# Refining a minibinder against RimP

The target was RimP, a ribosome maturation factor from Bacteroidota, and the binder was an 89-residue miniprotein. All structures, and the effect of every sequence change, were predicted by computer rather than measured.

Target sequence: MNLKEQIVDLVSSKLEGTENFLVEVKVSPSKIIVSLDNPKGMKLDDCVSINRFLQQELENTDVFVKHELEVGSPGMEEPLKVLKQFHKRIGQKVSVLTFDGLKRTGTLLGADEKLLMLEEEVSVKTGKKKEIQKSRVEIPFDQIKETKVNFSFDKII

Starting binder: MKKRKTTLKFRIFEGKDPENLKEAAKVTFESDEEALKELDKLIKKAKDKKIKKKLKELKKHVKKGNSIFVKQFRADDGRPIRIEFEFED

In silico complex, binder last:
Amino acid sequence: MNLKEQIVDLVSSKLEGTENFLVEVKVSPSKIIVSLDNPKGMKLDDCVSINRFLQQELENTDVFVKHELEVGSPGMEEPLKVLKQFHKRIGQKVSVLTFDGLKRTGTLLGADEKLLMLEEEVSVKTGKKKEIQKSRVEIPFDQIKETKVNFSFDKII
Amino acid sequence: MKKRKTTLKFRIFEGKDPENLKEAAKVTFESDEEALKELDKLIKKAKDKKIKKKLKELKKHVKKGNSIFVKQFRADDGRPIRIEFEFED
């Protein structure tokens, strides 16, 4: 079992029964990054607890001599990676990039293991007048390259 | 953009036992601007290359809006260092 898999197993077991969930583990030659999240917002004390737990579980190894450890929440610019992140973001504006290169933007209505449900707002011109139309789109996850939350405010109006 | 009034908290821990580090410093900032200015001072004064690098990484977190993380690493002299960072409303 490689180091990444070992850390995933340790963290996932430690998080059982809590609302904290693992988003990602990245392992590079000098750094380990454990990304966690929570539907109600991640707390620093929980990140500290996971840091201490990993330091203890791997204390008889050279892992933390060779690697620094970072435990934290995903940055605002990072793509959503696990289903619970999508559920946390229901009601927020997202951008969905599909593998064919198209980007669709709208309000995240829901997600399950197969589909992302998006409410698109499309400006439709009738002569010189613009009208906003809303439509529900279901996008299979196997077509989705990445989904990001749109945190910027519109400057158009 | 709206100006945010937040309290940014930065804690450094050090010691001999990676599992039981003691708080060596705590700095609280009223704004991102104050945090960045203080981090620049600390970066300029830091002599340990790894600590300096981590302080530079911390600046990136402030700019990105990533509000919560813990980093633990070994300084150049081998001593364990933990940095805790969070926004506090």

The site combined a helical face of the target (L44 to Q56), an adjacent strand (E68 to G72) and nearby loops. The binder's third strand paired with that strand, flanked by its second helix and fourth strand. Each candidate was built from, and compared with, the parent sequence, meaning the best design so far.

## Candidate 1: F69V

Carrying F69V, the binder formed a stronger predicted interaction than the starting design. On the third strand, phenylalanine had only grazed target L44, V71 and G72, whereas valine packed against target E70. Valine favors strands and may have let the chains fit more closely. This became the parent sequence.

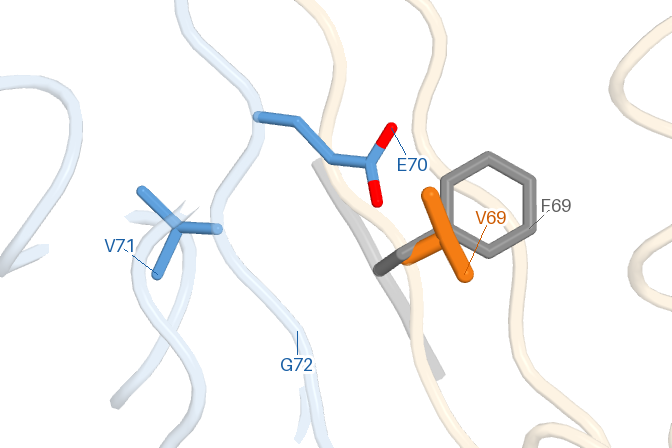
F69V beside target E70, V71 and G72, with the old side chain gray, the new one orange and target residues blue. In every panel, a dashed line is a polar contact in that particular model; only those that persist from model to model count as bonds in the text.

## Candidate 2: K64Y

The K64Y variant showed essentially unchanged predicted binding. In the second helix, lysine had made backbone hydrogen bonds with target M76 and E77, while tyrosine only brushed that loop. Those bonds seemed dispensable, and the replacement was not kept.

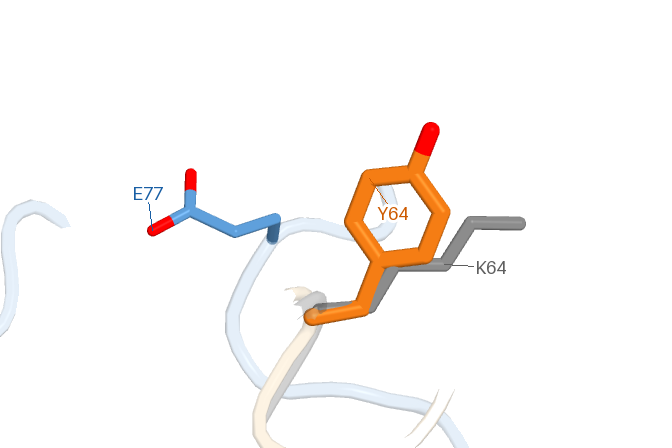
K64Y near target E77.

## Candidate 3: E19M and S67L

The binder bearing E19M and S67L was predicted to engage the target more tightly than the parent sequence. The loop glutamate had sat near target E59, a like charge, while methionine packed against target Q55 and Q56. Third-strand position 67 barely reached target S73 with either side chain. Trading repulsion for packing was a plausible explanation, though neither replacement was tested alone. Both were carried forward.

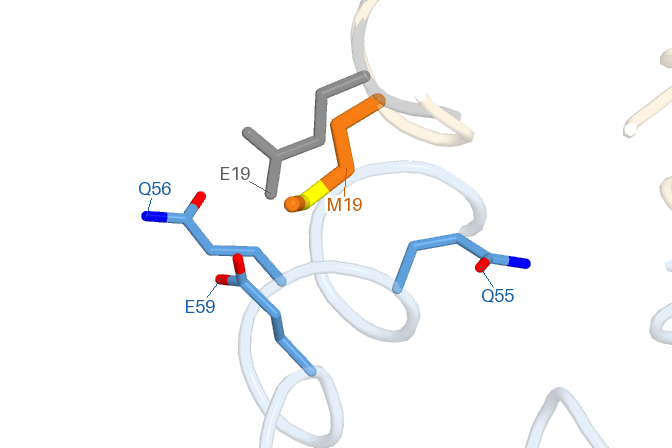
E19M with target Q55, Q56 and E59.

## Candidate 4: R82S

With R82S, the binder likely ranked below the parent sequence in predicted binding. The fourth-strand arginine had lain near target R52, and serine removed that apparent repulsion while scarcely reaching target N51. The contacts did not explain the loss, and arginine stayed.

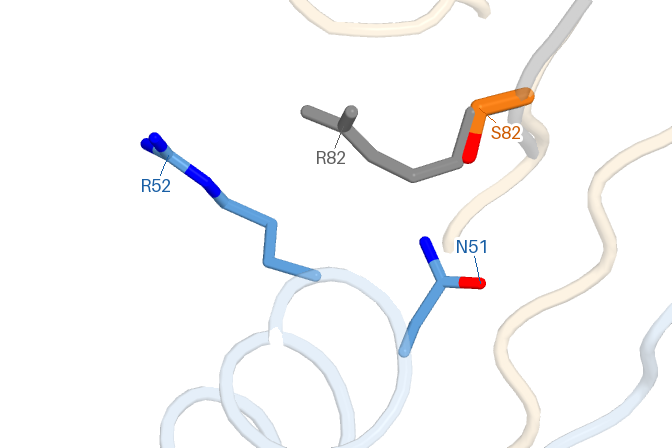
R82S with target N51 and R52.

## Candidate 5: I68P

For predicted binding, I68P was inconsequential. On the third strand, isoleucine had packed against target M42, K43, L44 and C47. Proline lost C47 but kept the rest, along with backbone pairing to target S73. Its nonpolar ring apparently covered the patch well enough, but the parent sequence was retained.

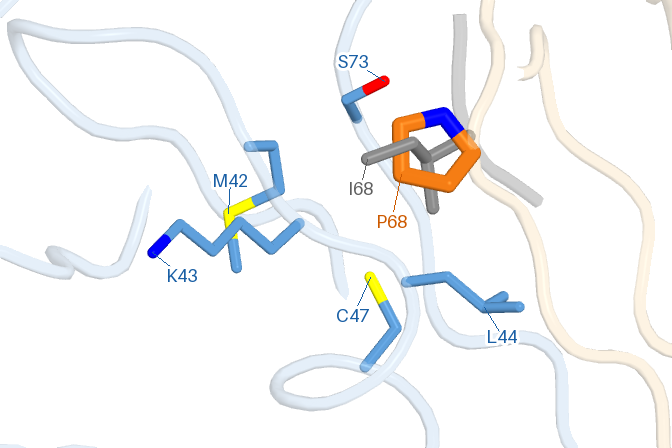
I68P with target M42, K43, L44, C47 and S73.

## Candidate 6: E84R and E86Q

For the E84R and E86Q variant, expected binding was weaker than the parent sequence's. Before and after, both fourth-strand positions rested on target L44, and position 84 also on V48. Binder I68 lost a backbone hydrogen bond to target S73. The shift toward positive charge may have mattered, but the contacts gave no clear cause. Both were dropped.

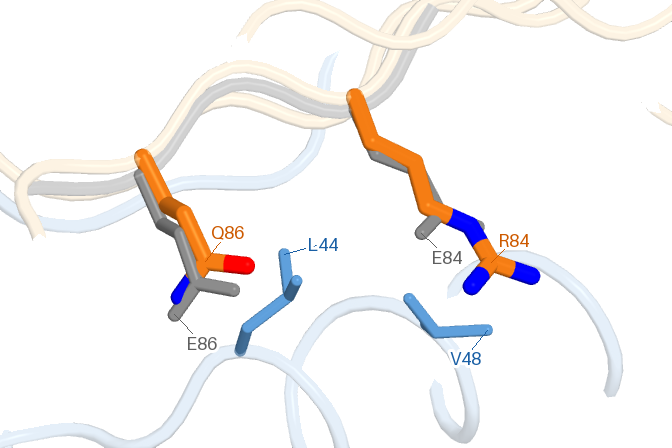
E84R and E86Q with target L44 and V48.

## Candidate 7: I68S

Carrying I68S, the binder formed a weaker predicted interaction than the parent sequence. Serine hydrogen-bonded to the backbone of target M42 and L44 but gave up packing on M42, K43 and C47. Since proline had been tolerated, nonpolar coverage seemed worth more here than added hydrogen bonds. Isoleucine stayed.

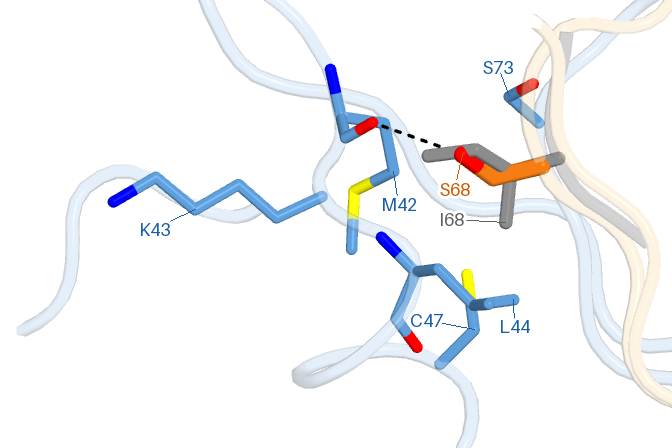
I68S with target M42, K43, L44, C47 and S73.

## Candidate 8: Q72R and E86G

The Q72R and E86G variant showed reduced predicted binding. On the third strand, arginine exchanged glutamine's hydrogen bond to target N51 for one to Q55 and reached target F64. Glycine, lacking a side chain, surrendered most of the contact with target L44. Either loss could have been responsible, and neither replacement was kept.

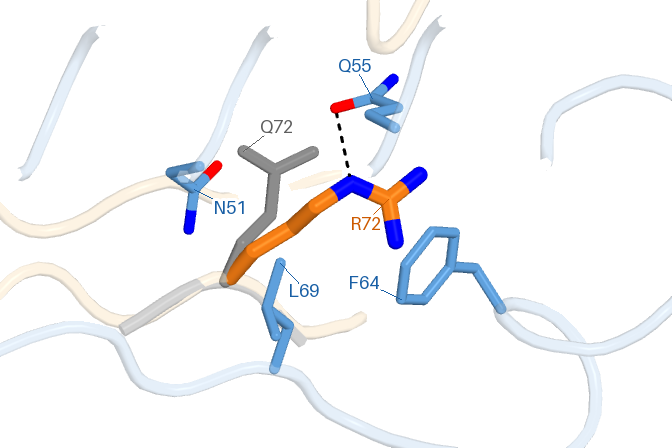
Q72R with target N51, Q55, F64 and L69.

## Candidate 9: P18K, Q72E and E86Q

The binder bearing P18K, Q72E and E86Q was predicted to engage the target less tightly than the parent sequence. The loop proline had grazed target Q55, while lysine's backbone hydrogen-bonded to target R52. Binder E72 preserved glutamine's contacts, and Q86 still rested on target L44. With so much intact, the contacts left the decline unexplained. The candidate was discarded.

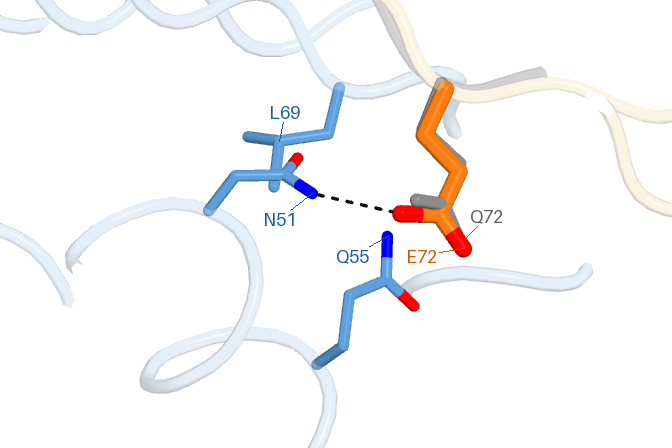
Q72E with target N51, Q55 and L69.

## Candidate 10: K64N

With K64N, the binder likely ranked alongside the parent sequence in predicted binding. Asparagine kept the backbone hydrogen bond to target M76. As with tyrosine, side-chain identity seemed to matter little here, and lysine remained.

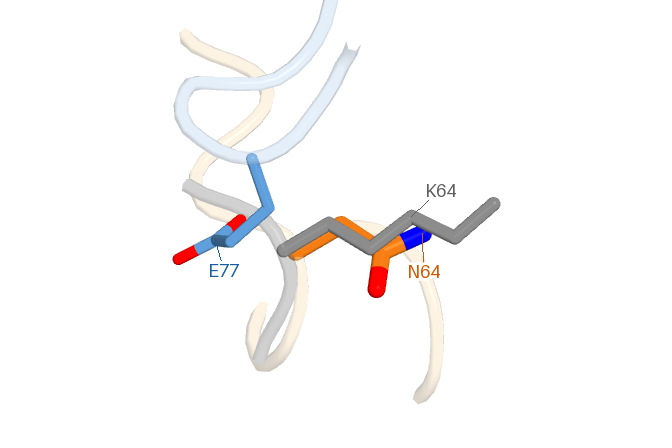
K64N near target E77.

## Candidate 11: M1I, K71N and E86D

For predicted binding, combining M1I, K71N and E86D made little difference. The binder's first residue lost contact with target I157, and D86 stayed against target L44. On the third strand, asparagine gave up lysine's salt bridge to target E70, but escaped the like charge of target K31 and hydrogen-bonded to the backbone of target L69. These effects may have cancelled. The parent sequence stood.

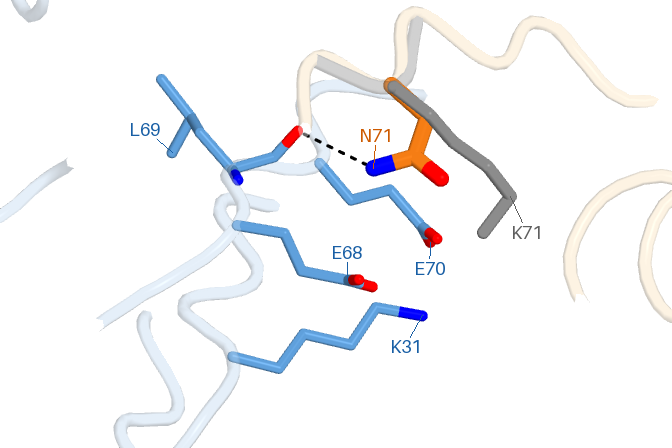
K71N with target K31, E68, L69 and E70.

## Candidate 12: V70A, Q72M and E86D

For the V70A, Q72M and E86D variant, expected binding was far weaker than the parent sequence's. Third-strand valine had packed against target C47, V48 and N51, and alanine kept only the V48 packing. Methionine settled on target L69, abandoning glutamine's hydrogen bond to N51 and packing on Q55. Binder D86 still touched target L44. Backbone pairing survived, so lost side-chain contact with the target helix was the likely cause, though no single replacement could be blamed. All were rejected.

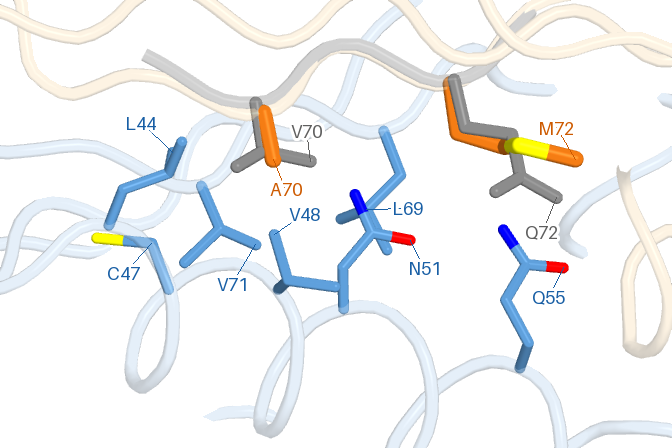
V70A and Q72M with target L44, C47, V48, N51, Q55, L69 and V71.

## Candidate 13: L8Y and N66S

Carrying L8Y and N66S, the binder formed a predicted interaction that roughly matched the parent sequence's. First-strand position 8 made no steady target contact with either residue. In the loop, serine lost asparagine's hydrogen bond to the backbone of target S73 and most of its contact with G75, apparently at little cost. Neither was kept.

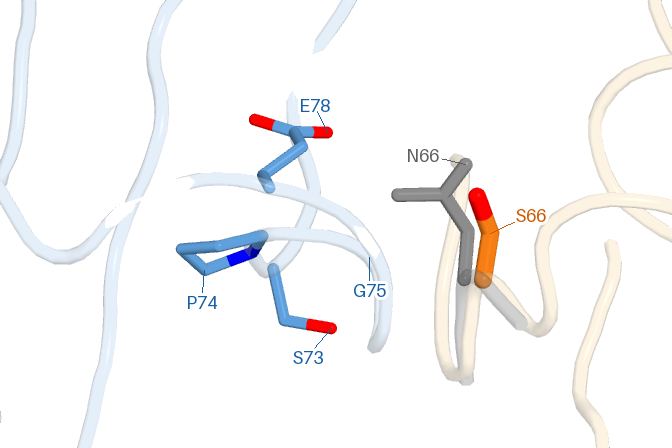
N66S with target S73, P74, G75 and E78.

## Candidate 14: K50N, I68T and E86D

The K50N, I68T and E86D variant showed reduced predicted binding. Second-helix position 50 lost a glancing contact with target E68, while D86 stayed on target L44. Threonine packed only against L44, leaving target M42, K43 and C47. This echoed serine at position 68, although threonine's effect was not isolated. The candidate was set aside.

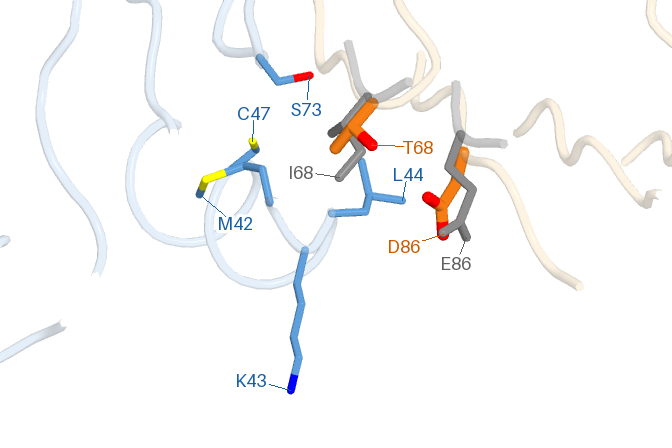
I68T and E86D with target M42, K43, L44, C47 and S73.

## Candidate 15: L8Y, H61Q and F85A

The binder bearing L8Y, H61Q and F85A was predicted to engage the target more tightly than the parent sequence. In the second helix, glutamine hydrogen-bonded to target E70, which histidine had barely reached. Binder Y8 made no steady target contact, and fourth-strand position 85 only skimmed target L44 before and after. The new bond was a plausible contributor, but effects on the binder's own fold could not be excluded. All three entered the parent sequence.

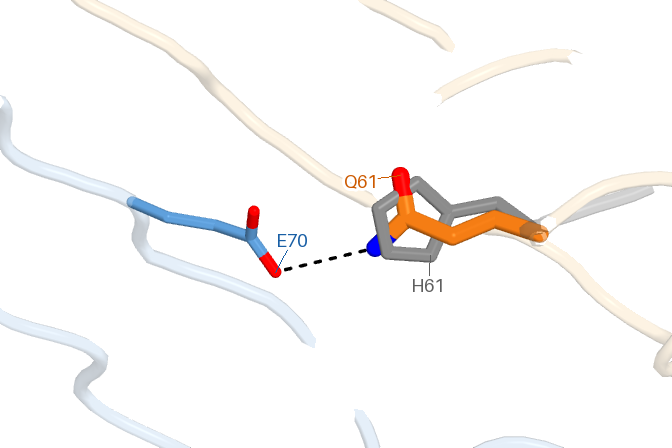
H61Q with target E70.

## Candidate 16: N66S and E88L

With N66S and E88L, the binder likely ranked level with the parent sequence in predicted binding. Serine rested against target M76, as asparagine did in this parent, and fourth-strand position 88 had no lasting target contact either way. Both positions seemed permissive, and neither replacement was adopted.

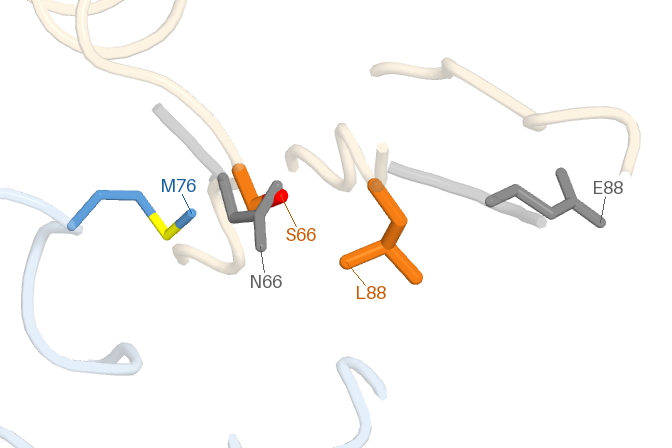
N66S and E88L, shown with target M76.

## Candidate 17: V69T and R82I

For predicted binding, the pairing of V69T and R82I was harmful. Threonine turned valine's packing on target E70 into a hydrogen bond. Isoleucine removed the like charge near target R52 but only grazed N51 and Q55. Losing binder R82 had been costly before, though either replacement could have contributed here. Both were dropped.

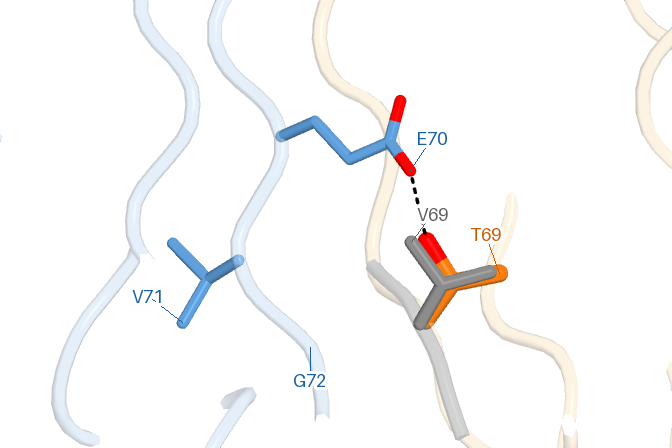
V69T with target E70, V71 and G72.

## What the predictions favor

The best design was candidate 15, which carried L8Y, E19M, H61Q, S67L, F69V and F85A. Its interface was confidently modelled, and its predicted binding was far better than the starting design's.

Final binder: MKKRKTTYKFRIFEGKDPMNLKEAAKVTFESDEEALKELDKLIKKAKDKKIKKKLKELKKQVKKGNLIVVKQFRADDGRPIRIEAEFED

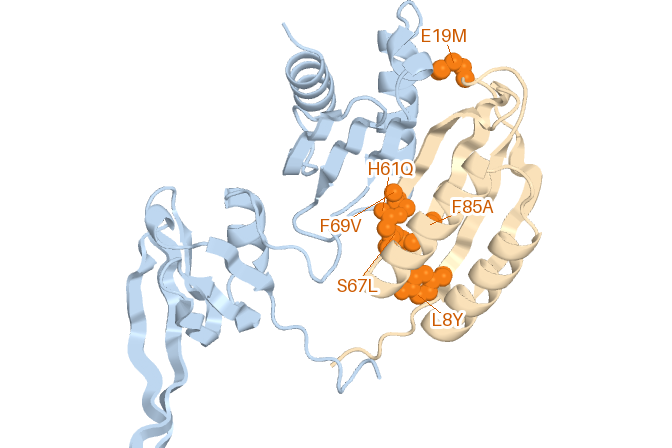
The final complex, with the target pale blue, the binder pale orange and side chains that differ from the start as orange spheres.

The predictions favor a binder strand that pairs with target L69, V71 and S73 while its side chains grip the neighboring helix. Binder position 68 suits a nonpolar residue over target M42, K43 and L44, and position 69 prefers valine to phenylalanine beside target E70. Evidence from combined replacements supports valine at 70 against target C47, V48 and N51, and glutamine at 72 bonding to N51.

Around this core, the favored design places methionine at 19 on the target helix, glutamine at 61 beside target E70, and glutamates at 84 and 86 over target L44. Binder positions 64 and 66 appear tolerant. The predictions argue against small polar residues at 68, against shrinking 70 while changing 72, and against removing binder R82 merely because it lies near a like charge.